User: The target is a bacterial TOBE domain-containing protein.

Target sequence: MNILKGEIENIKVSGSLSLVHINVLKTRISAIVIDTPKTEPFLKIGNNIDVVFKETEVIIGKGIHHNISMQNKFIGNILSIESRDLLSKLVVNTSVGKITSIITTNAVKQLELEIGTEVTAMVKTNEIMLSE

Starting minibinder: GRREYRRTRTLETGEVVTFTFIPDGELVGVHVSDASGKVRYRFVLDARLEEDDEPLLRRLVYEAARRLDLRLRPQ

This is the structural model for those sequences.
């Protein structure tokens, strides 16, 4: 489980949906919740919040430029790769801290990922969990 | 128009999972609360609820528990 400590910096509301922008070490993270500031007093600019997401939901793109709809991107370098037959666990050093990803070992091979490779770790807005 | 509606289930470990459904939405809101009633996690899952769909609710409980891994248990 990836856990990043952040602060709510903006909330855009549409009906019952909120797009929440969280600042984590000068990086903006976006999350979708079905909560609004009117129904959930916790959703307030300036509040501290943990950003939580599963290692299996982290996509790895080789390089730093990706024309893709992913809003949460963390550029960094691979610190470690632990490969098993089908699955590999990668740790990426980024400006927001270490991010762990679990992808297929075939993806590691096809992308030729190694320790030191520059990558972008990515996670969808709807895969983010918010924790008080 | 149709309104939001909620469904609640209690996990074996005592956590309370509340699902909020939006009419014609593709996402369901999820709150996971501890035994005191404090919401500990907020997120969304991909689902549309058709009327009285208990198999869907059971699947959503499983998905919510799986998404949280062991994060709810150690404390």

Model: All structures and binding effects here are computed rather than measured, and may be mistaken.

User: The first trial pairs I22T with V28M. Binder Ile22 rests against target Ser16 and Ile34, while binder Val28 just grazes Ile34. Estimate whether the pair improves, impairs, or maintains binding.

Model: It likely impairs binding severely, so the starting design remains the current lead. No reliable bound arrangement emerges, leaving the new contacts unknown. Polar threonine may suit target Ile34 poorly, or methionine may disturb the binder's sheet.

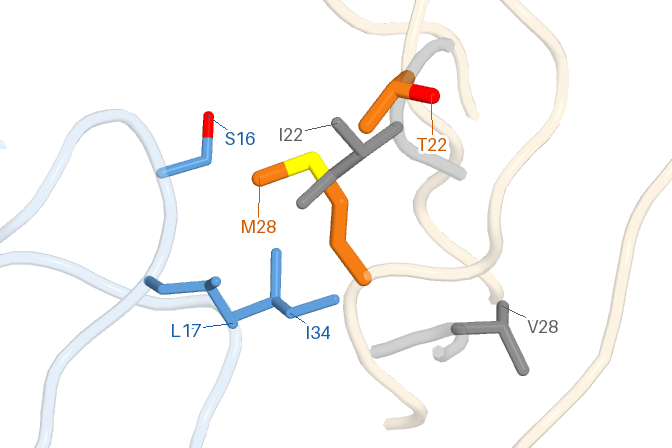
I22T and V28M overlaid on the earlier pose near target Ser16, Leu17 and Ile34, with old side chains gray, new ones orange and target residues blue. Throughout, dashed lines are the polar contacts of just the one model drawn; a bond that most other predictions lack is treated as absent in the text.

User: Binder Val44 nestles against target Ile32, Val33, Ile34 and Asn126. Binder Arg67 touches target Met129 and forms a salt bridge with Glu127. Is the V44P, R67A variant predicted to lose affinity?

Model: Yes, a large loss is predicted, and the complex cannot be modelled with confidence. Proline may distort the strand, and alanine cannot form a salt bridge, but either substitution could be responsible.

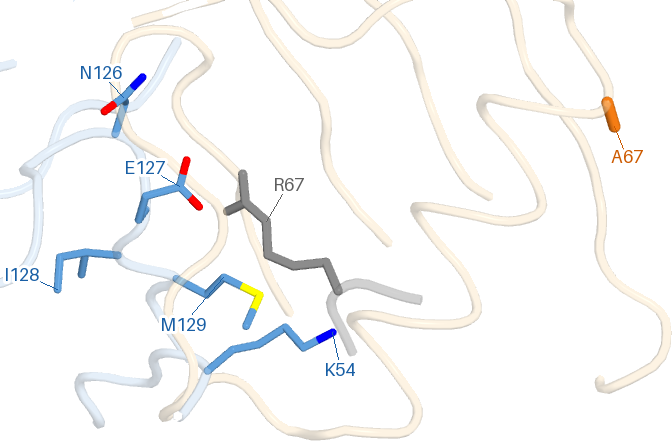
R67A overlaid on the earlier pose near target Asn126, Glu127 and Met129.

User: I need a binder at least as good as the current lead. Does T13S clear that bar? Binder Thr13 sits in a loop without consistent target contact.

Model: Yes, it is predicted to match the lead, though ties are not carried forward. Serine makes no lasting contact either, which probably explains the tie. Elsewhere, binder Tyr41 picks up target Val52.

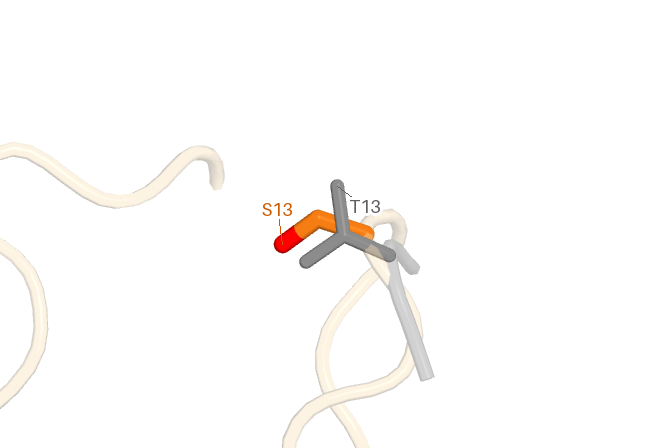
T13S, with no target residue close enough to draw.

User: Binder Arg42, on the fourth strand, forms salt bridges with target Asp35, Glu40 and Glu132, and a backbone hydrogen bond with Leu130. With R42Y, would you expect a less sticky binder?

Model: No, it is predicted to be about equally sticky. Tyr42 keeps the backbone bond, lies against target Phe42, Leu130 and Glu132, and hydrogen-bonds to Glu132. These contacts may offset the lost salt bridges.

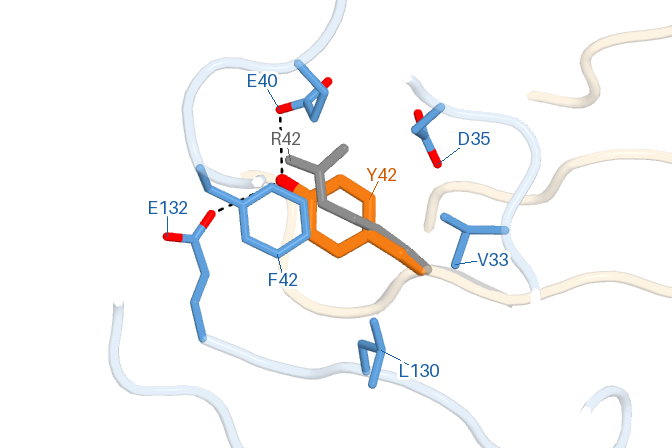
R42Y among target Asp35, Glu40, Phe42, Leu130 and Glu132.

User: Binder His31, on the third strand, hydrogen-bonds to target Asp35. Estimate how binding responds to H31R together with R42S, which replaces that same salt-bridging arginine.

Model: It likely suffers greatly. Arg31 forms salt bridges with target Asp35 and Glu40 and hydrogen-bonds to the Thr39 backbone. Ser42 keeps the backbone bond and, along with binder Val39, touches target Phe42. The relocated charge apparently cannot replace Arg42, though this trial does not separate the substitutions.

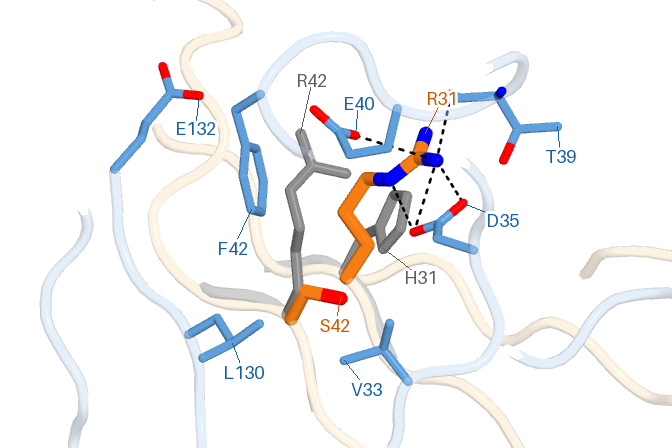
H31R and R42S near target Asp35, Thr39, Glu40 and Phe42.

User: Binder Tyr41, on the fourth strand, leans on target Ser131. Does Y41N cost predicted affinity?

Model: No, computed affinity is preserved. Asn41 hydrogen-bonds to Ser131, and binder Arg40 gains a backbone bond with target Glu132. An aromatic ring seems dispensable here.

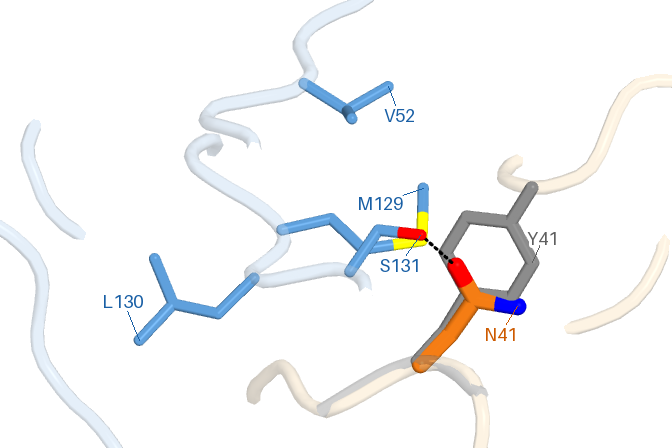
Y41N beside target Val52, Met129, Leu130 and Ser131.

User: Binder loop residue Glu4 hydrogen-bonds to target Ser16, and binder Phe43 presses against target Met129. Is E4P with F43I expected to be at least as good as the current lead?

Model: No, it is predicted to fall far short. Pro4 only brushes Ser16. Ile43 still meets Met129, but neighbouring Val44 loses target Ile34 and Asn126. Either the missing hydrogen bond or looser strand packing could contribute.

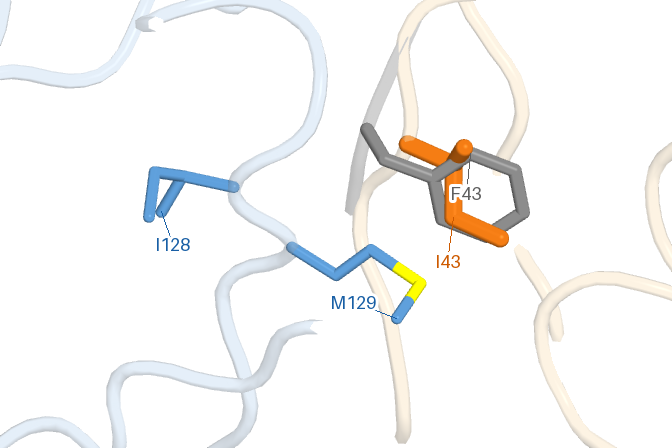
F43I beside target Ile128 and Met129.

User: With H31R alone, replacing the histidine that bonds to target Asp35, does the modelled binder become less sticky?

Model: No, it should be about as sticky, by prediction. Arg31 forms salt bridges with target Asp35 and Glu40, apparently an even trade. The earlier paired loss therefore probably involves R42S.

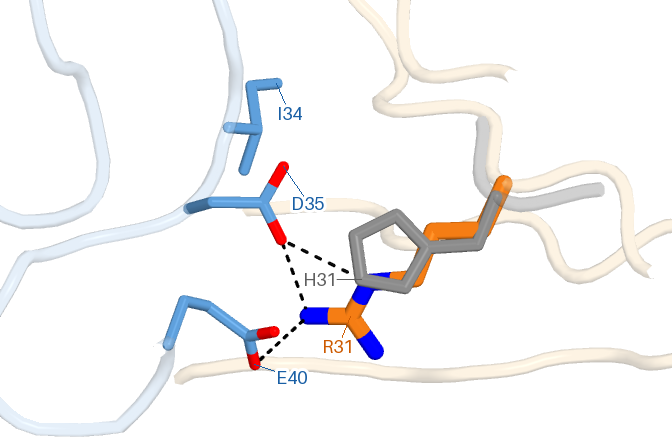
H31R near target Ile34, Asp35 and Glu40.

User: I22V shortens the binder's second-strand residue that touches target Ser16 and Ile34. Would you estimate stronger, weaker or unchanged binding?

Model: Likely unchanged. Val22 gives up Ser16 but keeps Ile34, suggesting that the hydrophobic contact matters more.

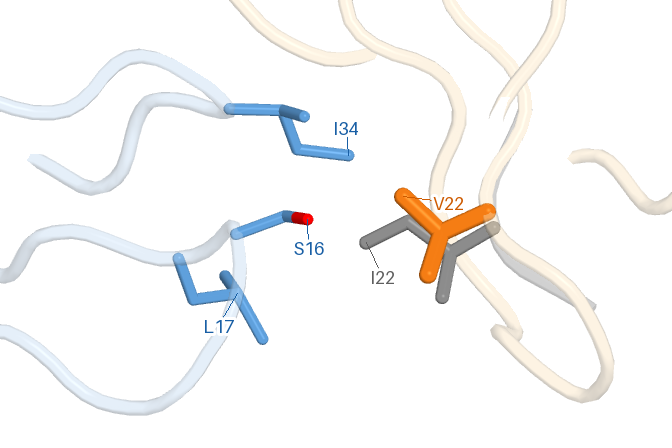
I22V near target Ser16, Leu17 and Ile34.

User: This trial combines H31R, opposite target Asp35, with R58E. Binder Arg58 lies in the helix with no persistent target contact. Does predicted affinity drop?

Model: No, it is expected to hold, so the starting design is still the current lead. Arg31 again pairs with target Asp35 and Glu40. Binder Glu58 does not engage the target, which may be why the charge reversal is tolerated.

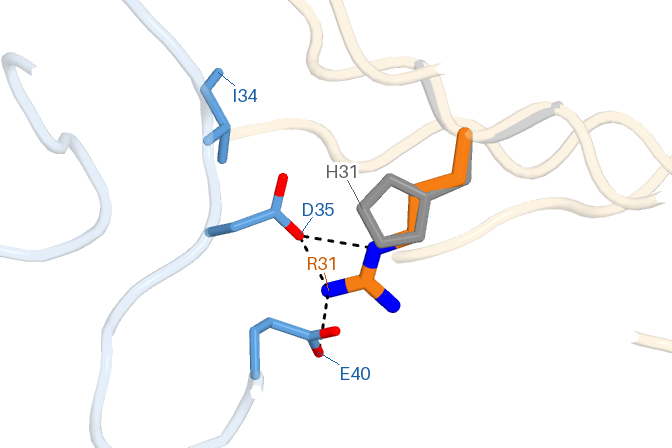
H31R beside target Ile34, Asp35 and Glu40.

User: In the binder's helix, Pro55 has no regular target partner. Arg66 shares a backbone hydrogen bond with target Lys54, their positive charges close together. Is P55D with R66D predicted to at least equal the current lead?

Model: Yes, it is predicted to surpass it, and both substitutions are carried forward. Asp66 keeps the hydrogen bond and adds a salt bridge to Lys54, while Asp55 remains unengaged. Turning repulsion into attraction is the likely reason, although replacing a helical proline could also help.

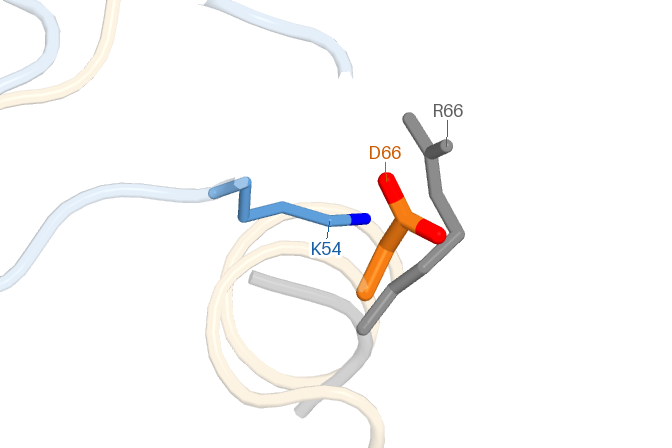
R66D beside target Lys54.

User: In this new lead, binder Arg42 pairs with target Asp35, Glu40 and Glu132 and touches Phe42. Is R42S alone expected to make the binder less sticky?

Model: Yes, it is predicted to be less sticky. Ser42 retains target Phe42 and the Leu130 backbone bond and hydrogen-bonds to Asp35, while binder His31 now meets target Glu40. The salt bridges are gone, however. Since tyrosine is tolerated in the starting design, reach toward Glu132 may matter more than charge itself.

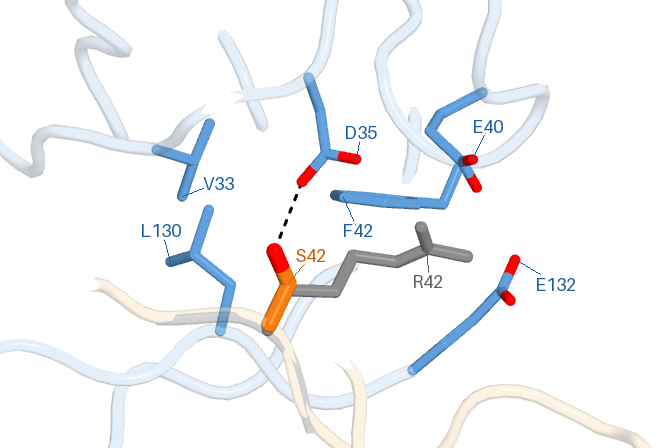
R42S among target Asp35, Glu40, Phe42, Leu130 and Glu132.

User: Binder Asp66 and loop residue Asp69 both form salt bridges with target Lys54. Estimate whether D66T with D69H improves, impairs, or maintains binding.

Model: It likely impairs binding. Thr66 hardly reaches Lys54, and His69 only skims target Met1. The lysine seems to favor acidic partners, though neither aspartate's share is isolated.

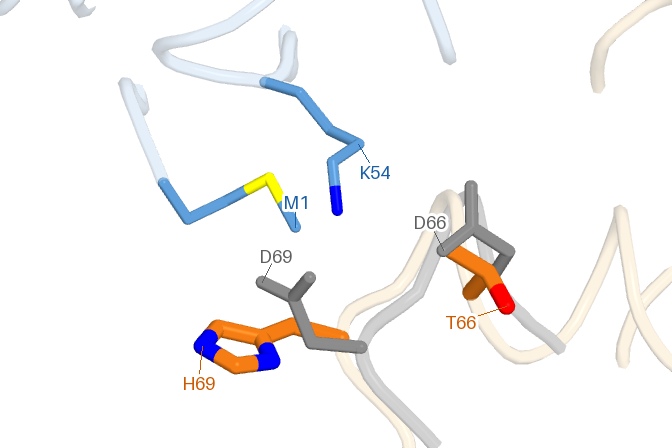
D66T and D69H near target Met1 and Lys54.

User: Binder Ile22 contacts target Ser16 and Ile34, and binder Arg40 has a backbone hydrogen bond to target Ser131. Does the I22Y, R40S variant lose modelled affinity?

Model: Yes, predicted affinity drops sharply. Both new residues keep those contacts, but binder Thr20 loses its contact with target Ile34. Tyrosine may crowd this spot, although the contacts do not explain so large a loss.

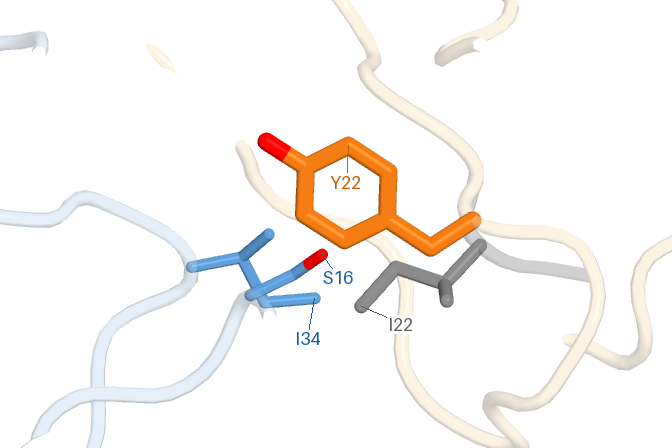
I22Y beside target Ser16 and Ile34.

User: R40Y changes the binder residue bonded to target Ser131, and V44M the one seated against target Ile32, Val33, Ile34 and Asn126. Is the pair expected to measure up to the current lead?

Model: No, the prediction puts it far below. Both positions keep their partners, but contacts shift elsewhere. Binder Arg2 gains salt bridges to target Asp35 and Glu40, and binder Asp24 bonds to target Ser16. Meanwhile, binder Glu4 and Ile22 lose Ser16, and binder Thr20 loses Ile34. The longer methionine may displace the sheet, but R40Y could contribute too.

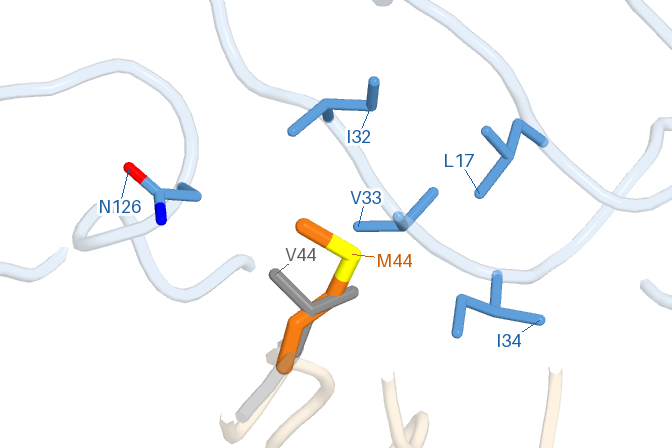
V44M among target Leu17, Ile32, Val33, Ile34 and Asn126.

User: In the current lead, binder Asp24 sits on the second strand without a stable target contact. With D24Y, is the binder predicted to become less sticky?

Model: No, it is predicted to become stickier, and the substitution is kept. Tyr24 hydrogen-bonds to the backbone of target Ser14 and settles against Ser16, Leu17 and Ile34. Binder Glu4 and Ile22 let go of Ser16, and binder Thr20 of Ile34. Covering hydrophobic surface with a ring anchored by a hydrogen bond plausibly outweighs those losses.

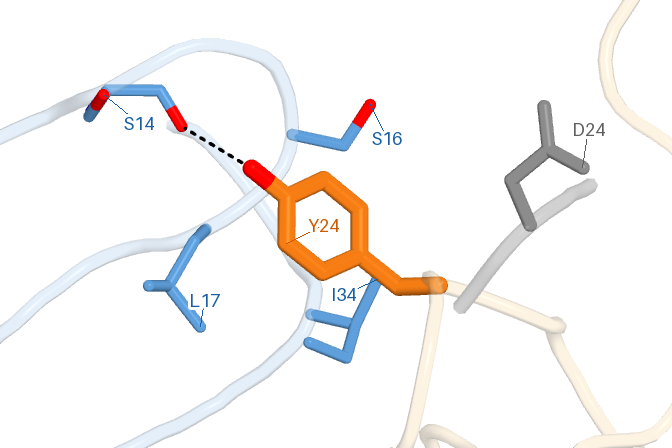
D24Y near target Ser14, Ser16, Leu17 and Ile34, with the old binder overlaid on the new pose.

User: Which design comes out best overall?

Model: The one carrying D24Y, P55D and R66D. It is predicted to bind far better than the start, with a confidently modelled interface.

Final sequence: GRREYRRTRTLETGEVVTFTFIPYGELVGVHVSDASGKVRYRFVLDARLEEDDEDLLRRLVYEAADRLDLRLRPQ

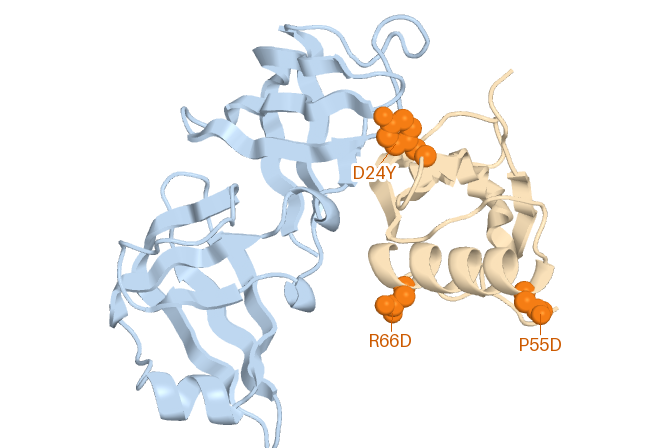
The final complex, with the target pale blue, the binder pale orange and the side chains from D24Y, P55D and R66D as orange spheres.

User: What does this target want from a binder?

Model: The predictions favor hydrophobic cover around target Ile34: valine at binder position 44, a compact branched side chain at 22, and tyrosine at 24, which also reaches target Leu17 and Ser14. Binder Phe43, Arg67 and Leu68 surround target Met129, with Arg67 also pairing with target Glu127.

Backbone hydrogen bonds tie binder positions 40 and 42 to target Ser131 and Leu130. Position 42 appears to need a long side chain that reaches target Glu132, such as arginine or tyrosine. Binder position 31 accepts histidine or arginine opposite target Asp35, and acidic residues at binder 66 and 69 suit target Lys54.

The predictions argue against serine at binder position 42 and probably against positive charge beside target Lys54. Proline or methionine at 44, threonine or tyrosine at 22, and isoleucine at 43 also deserve caution, although each appears only alongside another substitution.